# A nanobody against a LytTR family regulator

The starting design was a 116-residue nanobody set against the strands and adjoining loops of a LytTR family transcriptional regulator from Emticicia. The target sequence may represent one domain of that protein.

Target: MMIQEPLLQLGWRTKIDPFTILFMRADSNYTEVHLNNGNMILSATSLGRLAKRLPSCQFIRPNRSVLVNLDFLTEYQRRDKSIKLNNNEVIQVSRRRTKQVTRSINTY

Starting nanobody: QVQLQESGGGLVQAGGSLRLSCVASGRTFDLIGQVWFRQAPGKERKFVAAILDDEIIYAESVKGRFTISRDNAKNTVHLQMNSLKPEDTAVYYCHSNLERTFRNYWGKGTQVTVSS

A model of the two together, with the target as the first chain:
């Protein structure tokens, strides 16, 4: 019997290593899960539910639609309220979340 | 490997219907999810409809007009598109992932053009 690493379940048959997640984006009633290898998986599970199952020290939610893995953050522009990932994706930080995002990035 | 091939596109008048098909070949039992995307000229590829495990999801802009269904015996997914609008004009792509690696597979696309 092999002992397996904890995986994030996205659906009945779909489990991923959470450390491979680059970012997730909510749209209506589904979540896009973007991986660091460029692949994308859809999940019928809401972003909020998925976020609760991930380590809060490694993932931040810059706005209500996006969850970002801090391992892949390359830039934080406080004046522009934007963060940049290693794939050059630019994500806006909502005004409500600016203090929490700043604290999370500074302590990572 | 896996190959996805779309068919059923064409030119149709607004209000009309089309039925798209996506046939999967190769090691199809390793696929998770079957998804339709579309891309209008100069725009980003956008989600249309999906079968994810045992759940079916539609983009809000097509809900009530499009129906996704699956024929497992033929490894085929269909998109029945009714009440078509000029805004539905796009190349429609079929997409899936391998179960173990999550590698993306995309078809080459089929053009749908809806004239007013």
């Amino acid at each position: 019997m092999m002992i397996q690493e904890p995986l994030l379940q996205l659906g009945w048959r779909t489990k991923i290593d959470p450390f491979t997640i680059l970012f997730m984006r909510a749209d209506s009633n589904y979540t896009e899960v973007h991986l660091n290898n460029g692949n994308m998986i859809l999940s019928a599970t809401s972003l909020g539910r998925l976020a609760k199952r991930l380590p809060s020290c490694q993932f931040i939610r810059p706005n209500r639609s996006v969850l970002v893995n801090l391992d892949f953050l390359t830039e934080y522009q406080r004046r522009d309220k934007s963060i940049k990932l290693n794939n050059n994706e630019v994500i806006q930080v909502s005004r409500r979340r600016t203090k929490q995002v700043t604290r999370s990035i500074n302590t990572y | 490997q896996v190959q996805l091939q779309e068919s059923g596109g064409g030119l149709v008048q607004a209000g009309g219907s089309l039925r798209l098909s996506c046939v999967a070949s190769g090691r199809t039992f390793d696929l998770i999810g079957q998804v339709w995307f579309r891309q209008a000229p100069g725009k980003e590829r956008k989600f249309v409809a999906a079968i994810l495990d045992d759940e079916i999801i539609y983009a809000e802009s097509v809900k009530g007009r499009f129906t996704i269904s699956r024929d497992n015996a033929k490894n085929t997914v269909h998109l029945q598109m009714n009440s078509l609008k000029p805004e539905d004009t796009a190349v429609y792509y079929c997409h899936s992932n391998l179960e173990r690696t999550f590698r993306n597979y995309w078809g080459k696309g089929t053009q749908v053009t809806v004239s007013s």

Numbering is sequential along each chain and follows no antibody scheme. The binder's CDR1 touched target Thr14 and Leu42, while its framework residue Phe47 lay against target Tyr30 and Leu42. CDR2 stretched from target Gly11 and Trp12 to Tyr30 and Ala44. CDR3 hydrogen-bonded along the target strand at Asn39 and Met40 and set Phe102 among target Thr14, Ile16, Leu35 and Ile41.

Nothing here was measured: all structures and outcomes were computed. Each step mutated the running best, which was replaced only when a variant did better.

## The strands and the Trp12 loop

Step 1 was I57N, which was predicted to perform far worse against the target than the starting design. In CDR2, Ile57 had rested against the ring of target Tyr30; with asparagine there, the binder could not be placed reliably. A polar amide was probably a poor substitute for hydrocarbon beside that ring.

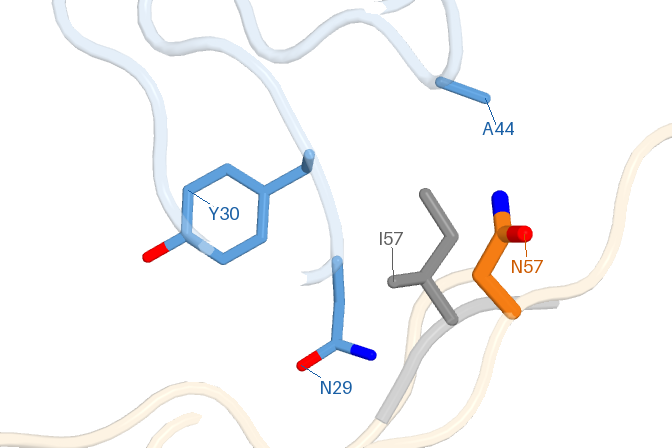
I57N near target Asn29, Tyr30 and Ala44, with the old side chain gray, the new one orange and target residues blue. In every panel, a dashed line is a polar contact in that particular model; some don't hold up in repeat predictions, and the text doesn't count them.

In step 2, modelling placed N104Q above the running best, and it was carried forward. This CDR3 residue kept its contact and main-chain hydrogen bond with target Asn39. Asparagine had bonded to the backbone of target Met40, whereas glutamine bonded to that of Gly38. Its extra methylene may have let the amide meet the strand more comfortably.

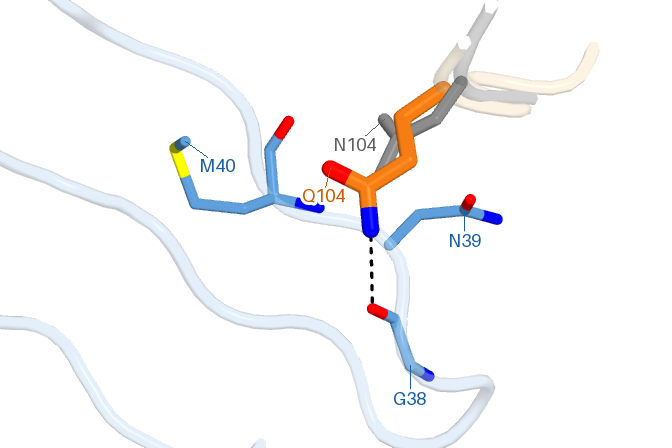
N104Q beside target Gly38, Asn39 and Met40.

Step 3 combined V35I, L52W, Y58H and N97M, and the predicted consequence was greatly weakened binding. Binder Val35 and Leu52 had both leaned on target Leu42, Tyr58 had grazed target Asn29, and Asn97 had bonded to the target's Met40 backbone. No dependable complex emerged. Crowding around Leu42 or loss of that bond could have been responsible.

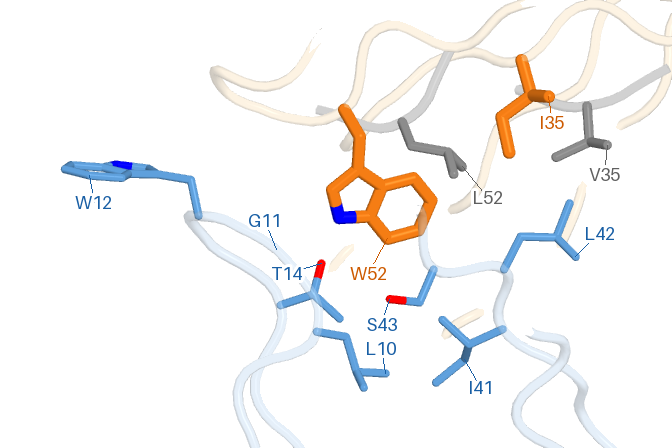
L52W and V35I, with target residues including Trp12, Leu42 and Ser43.

In step 4, the computed effect of D53E on binding was favorable, and the mutation was kept. Asp53 in CDR2 had only skimmed the target loop. Glu53 lay along target Gly11, Trp12 and Arg13, hydrogen-bonding to the backbones of Trp12, Arg13 and Thr14 and to the Thr14 side chain. Binder Phe102 also gained contact with target Lys15. Since the charge was unchanged, reach was the likely advantage.

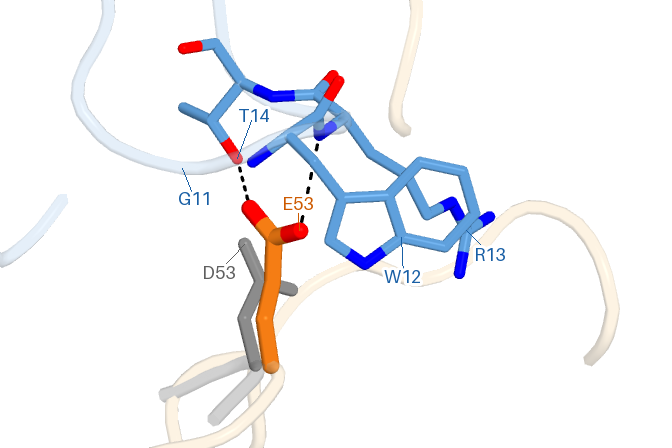
D53E at the target loop from Gly11 to Thr14.

Introduced in step 5, V35F and Q104F were a large setback for predicted binding, leaving no credible placement. Phenylalanine could not supply the side-chain bonds that binder Gln104 now made to the backbones of target Gly38 and Met40. A ring replacing binder Val35 may also have crowded target Leu42.

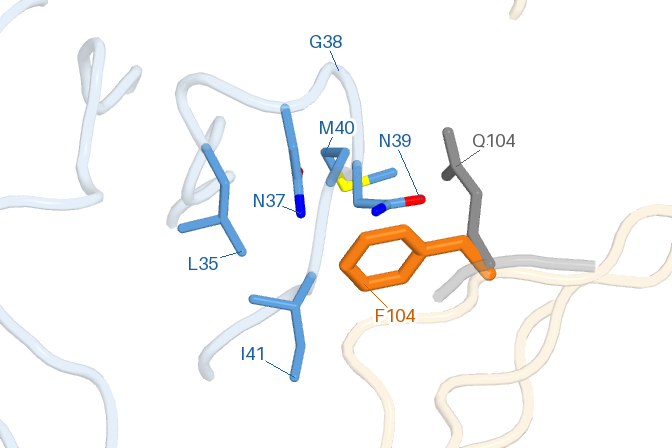
Q104F, laid onto the earlier design's pose, near target Gly38, Asn39 and Met40.

The N97S variant of step 6 was predicted to perform far worse than the running best. In CDR3, Asn97 had bonded to the backbone of target Met40 and touched Ile41; with serine, the binder's position became uncertain. Serine can form hydrogen bonds too, but was probably too short for this one.

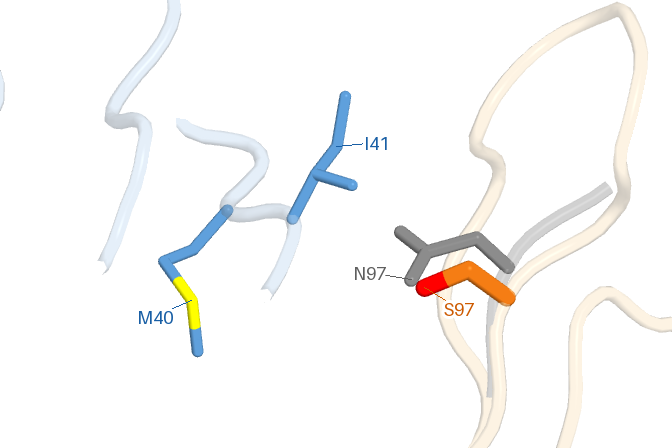
N97S beside target Met40 and Ile41.

In step 7, the predictions put E53Y below the running best. Tyr53 touched target Arg13 but made none of glutamate's hydrogen bonds. Binder Leu52 also lost contact with target Leu42 and Ser43, as did binder Glu99 with target Arg13. New interactions, a salt bridge from binder Arg45 to target Glu32 and contacts from binder His95 to target Met40, apparently did not compensate.

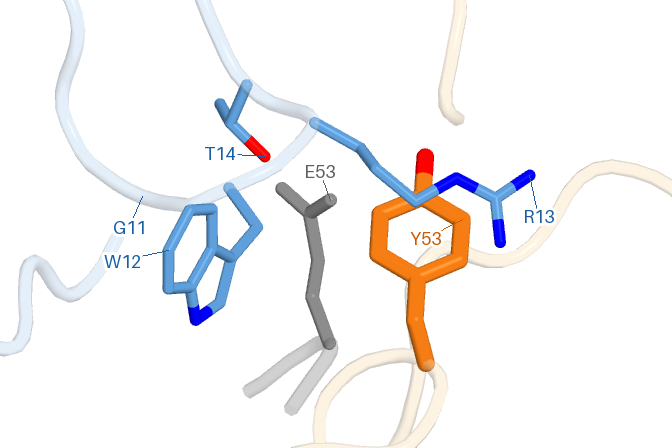
E53Y beside target Gly11, Trp12, Arg13 and Thr14.

## Around Tyr30, Asn39 and Leu42

Step 8 made L31F, L52I, I57N and E99P, with much weaker binding as the expected consequence. No reliable arrangement was found. Binder Leu31 had brushed target Arg13, Leu52 had covered target Leu42 through Ala44, and Glu99 had formed a salt bridge with target Arg13. I57N had already been damaging alone, so the result said little about its companions.

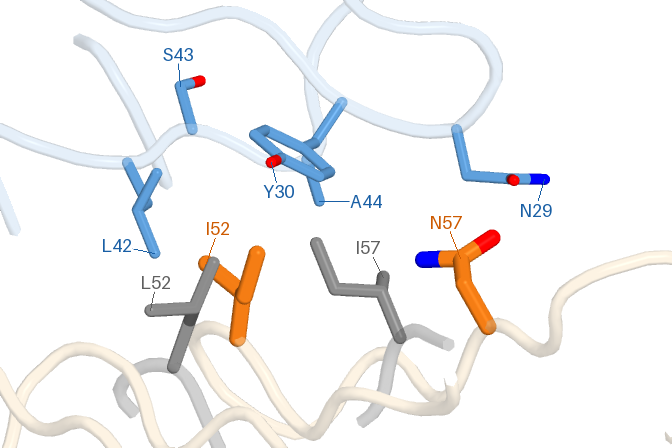
L52I and I57N near target Asn29, Tyr30 and Leu42 through Ala44.

In step 9, the modelled effect of D30G with Q104N was roughly neutral, and the running best stayed. Binder position 30 remained in faint contact with target Arg13. Asn104 bonded to target Asn39 and Met40 but missed Gly38, while binder Phe37 and Asn97 lost their packing against target Met40 and Ile41, respectively. Either glutamine's advantage depended on context or Gly30 offset its loss.

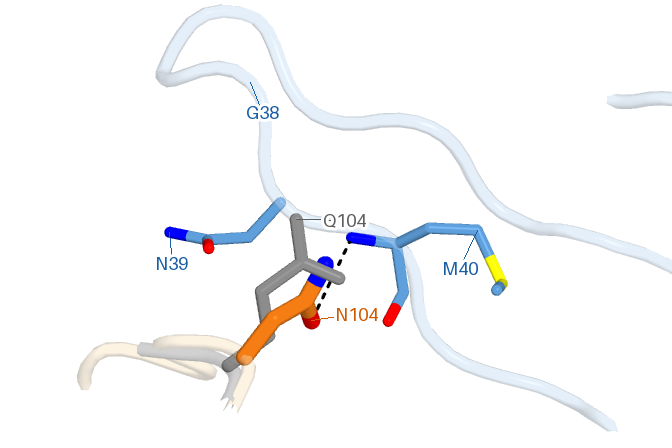
Q104N along target Gly38, Asn39 and Met40.

Brought in together at step 10, D54E, I57V, E99A and Q104D were a major setback for predicted binding. Glu54 gained closer contact with target Trp12, but Val57 exchanged target Tyr30 and Ala44 for Asn29. Ala99 gave up the salt bridge to target Arg13, and Asp104 lacked the bond to target Gly38. The shorter side chains may have shared the blame.

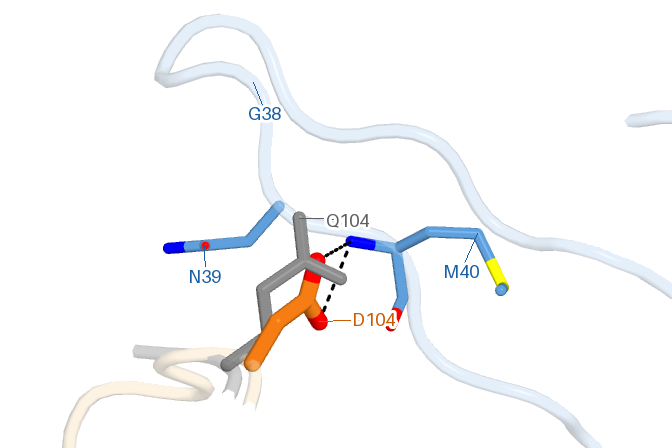
Q104D next to target Gly38, Asn39 and Met40.

In step 11, the A50W variant fared far worse than the running best in the predictions. Ala50 in CDR2 had just reached target Leu42, and with tryptophan no trustworthy complex was obtained. A light contact need not mean spare room: binder Val35, Phe47 and Leu52 already surrounded that leucine, probably leaving no space for an indole.

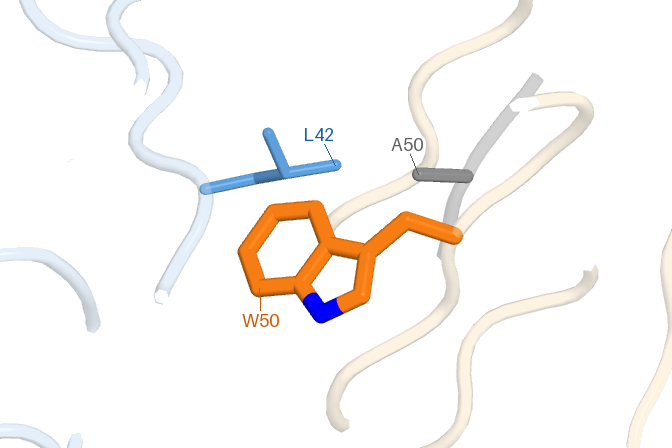
A50W beside target Leu42.

## The loops at Ala44 and Arg13

In step 12, computation placed E55D with R103E above the running best, and both were retained. The shorter Asp55 in CDR2 settled against target Ala44, which glutamate had only grazed. Position 103 in CDR3 reversed its charge yet stayed in marginal contact with target Asn39. The contacts did not establish which mutation helped.

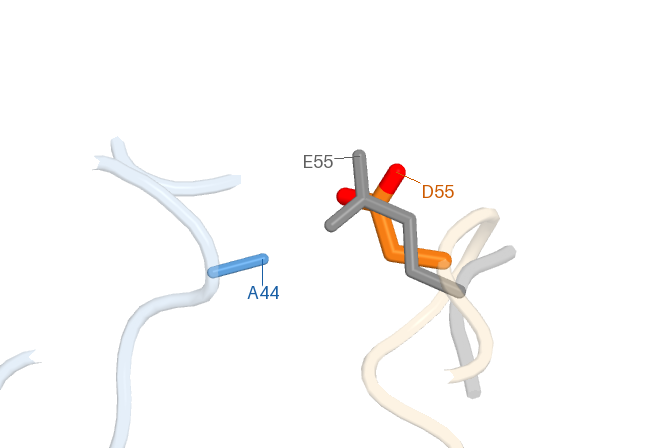
E55D beside target Ala44.

Step 13 combined D30N, D54E, D55N and I57E, and the computed consequence was sharply weakened binding. Asn55 left target Ala44 and, like Glu54, merely brushed target Trp12. CDR1 lost its hold on target Arg13, including main-chain bonds from Phe29 and Leu31. Glu57 still touched target Tyr30, but a carboxylate may have suited that ring poorly.

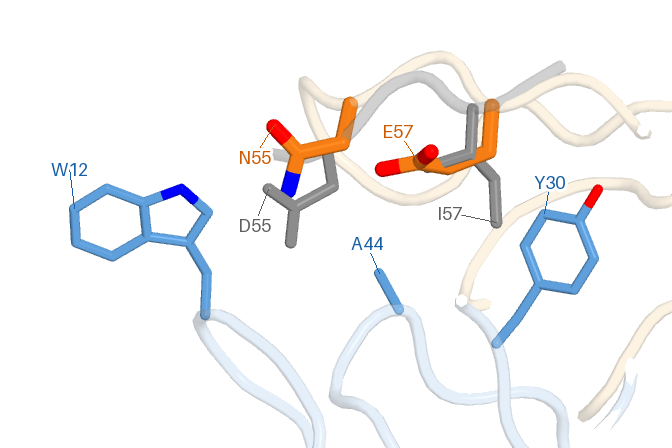
I57E and D55N with target Trp12, Tyr30 and Ala44.

In step 14, the predicted effect of F29L with E53D was detrimental. Asp53 kept the bond to the target's Trp12 backbone but lost those to Arg13 and Thr14, consistent with the reach argument of step 4. Binder positions 29 and 31 also lost their main-chain bonds to target Arg13, so F29L may have contributed.

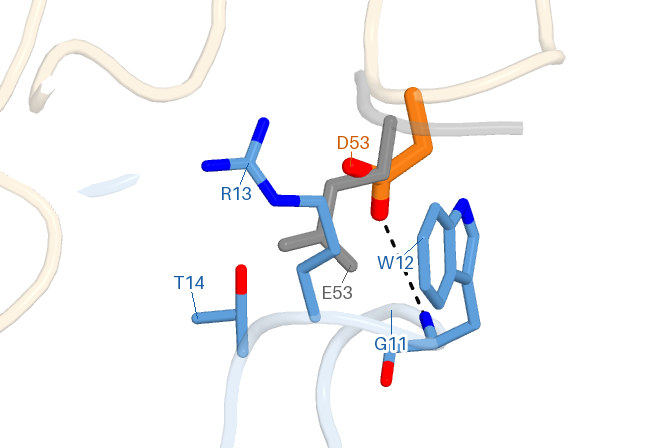
E53D at target Gly11, Trp12, Arg13 and Thr14.

Introduced in step 15, I32V, L52K, E53D and Y58F were about neutral for modelled binding and were not kept. The binder shifted: Val32 and Asp53 had no consistent partners, Phe58 lacked the earlier main-chain bond to target Asn29, and framework Arg45 and Phe47 gained bonds to target Glu32 and Asp27. Lys52 hydrogen-bonded to target Thr14 and the Trp12 backbone, perhaps taking over part of the glutamate's role.

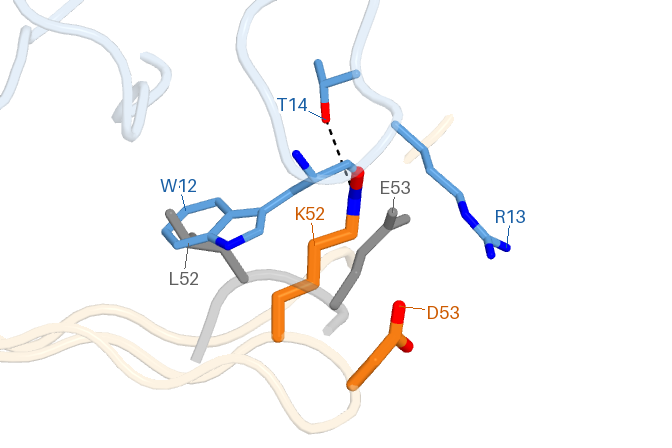
E53D and L52K near target Trp12, Arg13 and Thr14, with the old binder laid onto the new pose.

The step 16 variant, carrying D30G, G33N, D54K and E99L, was predicted to outperform the running best and replaced it. Asn33 in CDR1 added a hydrogen bond to the backbone of target Leu42, and Lys54 came to lie against target Trp12. Leu99 traded a salt bridge with target Arg13 for nonpolar contact along Arg13 and Thr14. Gly30 had no lasting contact, and CDR1 lost its bonds to target Arg13. The gains seemingly outweighed the losses, though no mutation could be credited alone.

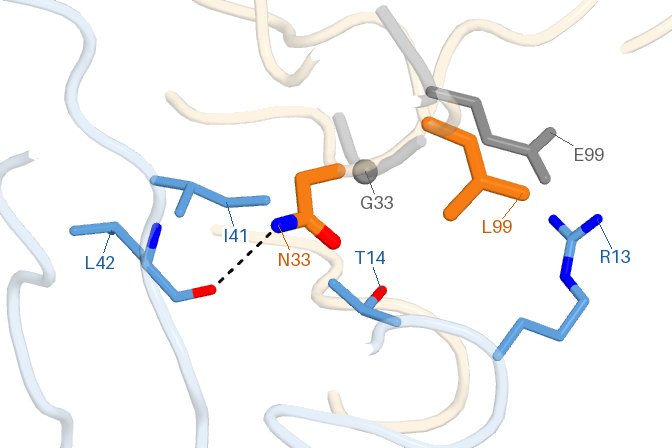
E99L and G33N with target Arg13, Thr14, Ile41 and Leu42.

## The CDR2 and CDR3 contact surfaces

In step 17, modelling put the combination of L52W, H95V, F102I and Q104Y far below the running best. The binder could not be positioned with confidence. Its Phe102 had covered target Thr14, Lys15, Ile16, Leu35 and Ile41, a patch isoleucine might underfill, whereas His95 had only skimmed target Met40. Large rings at binder positions 52 and 104 were also suspects, as in steps 3 and 5.

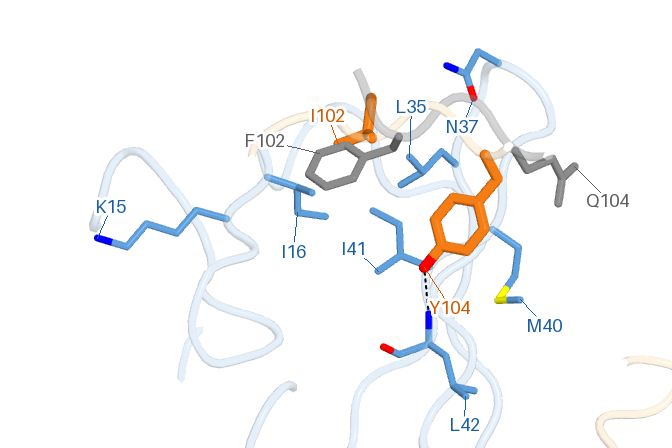
F102I and Q104Y among target residues including Ile16, Leu35, Met40 and Ile41.

Step 18 restored starting residues through K54D, D55E, L99E and Q104N, and the predicted consequence was much weaker binding. Binder positions 54 and 55 still met target Trp12 and Ala44. Glu99, however, hardly reached target Arg13 and did not recover its salt bridge, and Asn104 bonded to target Met40 in place of Gly38. These modest changes did not fully explain so large a drop.

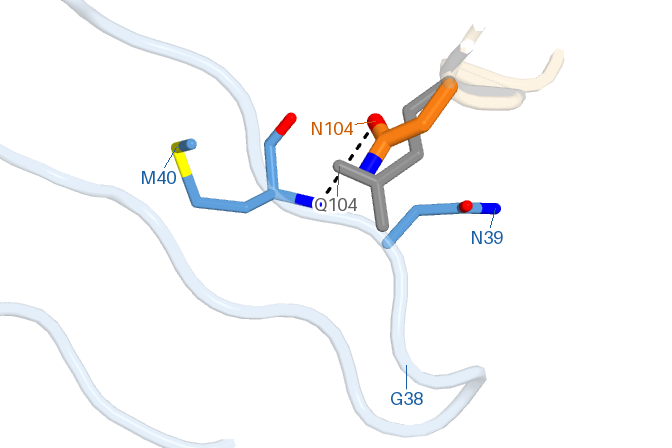
Q104N beside the target strand from Gly38 to Met40.

In step 19, the computed effect of I32L, L52N, E53S and L99Q was severely detrimental, and the binding geometry was unresolved. Ile32 had made only light contacts. Ser53 was probably too short to reproduce glutamate's bonds to the target loop, while Asn52 and Gln99 put polar amides where leucines had rested on target Leu42 and Arg13.

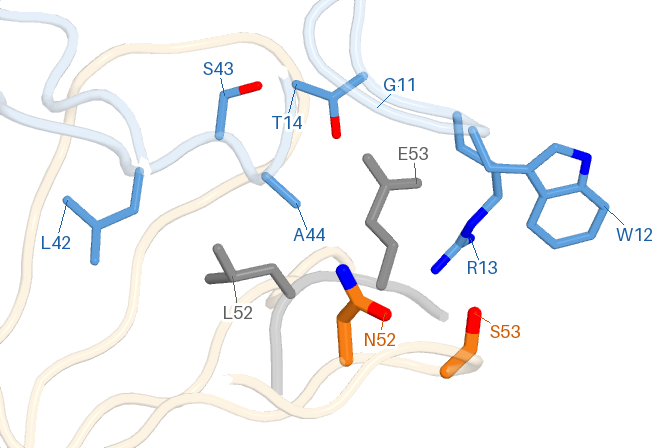
E53S and L52N, laid onto the earlier design's pose, near target Gly11 through Thr14 and Leu42 through Ala44.

## The interface as a whole

The overall best design came from step 16 and carried D30G, G33N, D53E, D54K, E55D, E99L, R103E and N104Q. It ranked far above the start in the predictions, with a confidently modelled interface.

Final nanobody: QVQLQESGGGLVQAGGSLRLSCVASGRTFGLINQVWFRQAPGKERKFVAAILEKDIIYAESVKGRFTISRDNAKNTVHLQMNSLKPEDTAVYYCHSNLLRTFEQYWGKGTQVTVSS

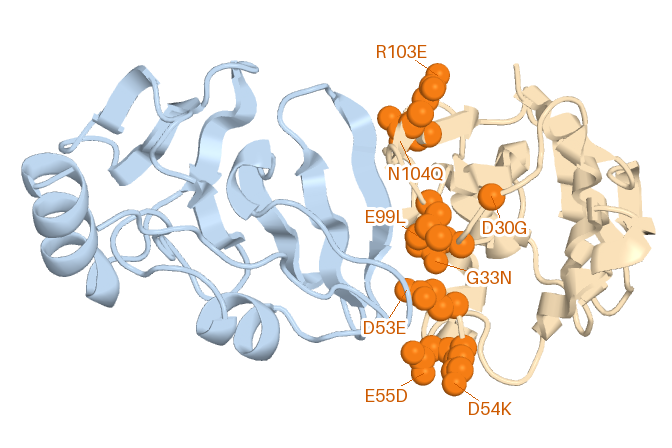
The final complex, with the target pale blue, the binder pale orange and side chains that differ from the start as orange spheres.

The predictions favored polar side chains long enough to reach the target's exposed backbone. Single mutations supported binder Glu53 at the target's Trp12 to Thr14 loop, Asn97 at target Met40 and, less consistently, Gln104 at target Gly38. Binder Asn33, Lys54, Asp55, Leu99 and Glu103 were favored only within groups.

They also favored nonpolar side chains on the target's hydrophobic surfaces. Binder Ile57 against target Tyr30 had the clearest support. The best design also retained Val35, Phe47 and Leu52 around target Leu42, Phe37 against target Met40, and Phe102 over target Ile16, Leu35 and Ile41.

The clearest things to avoid, by these predictions, were tryptophan at binder position 50, asparagine at 57, serine at 97, and aspartate or tyrosine at 53 without another residue to bond to the loop. Aromatic rings at 35, 52 and 104 also deserved caution, although they appeared only alongside other mutations.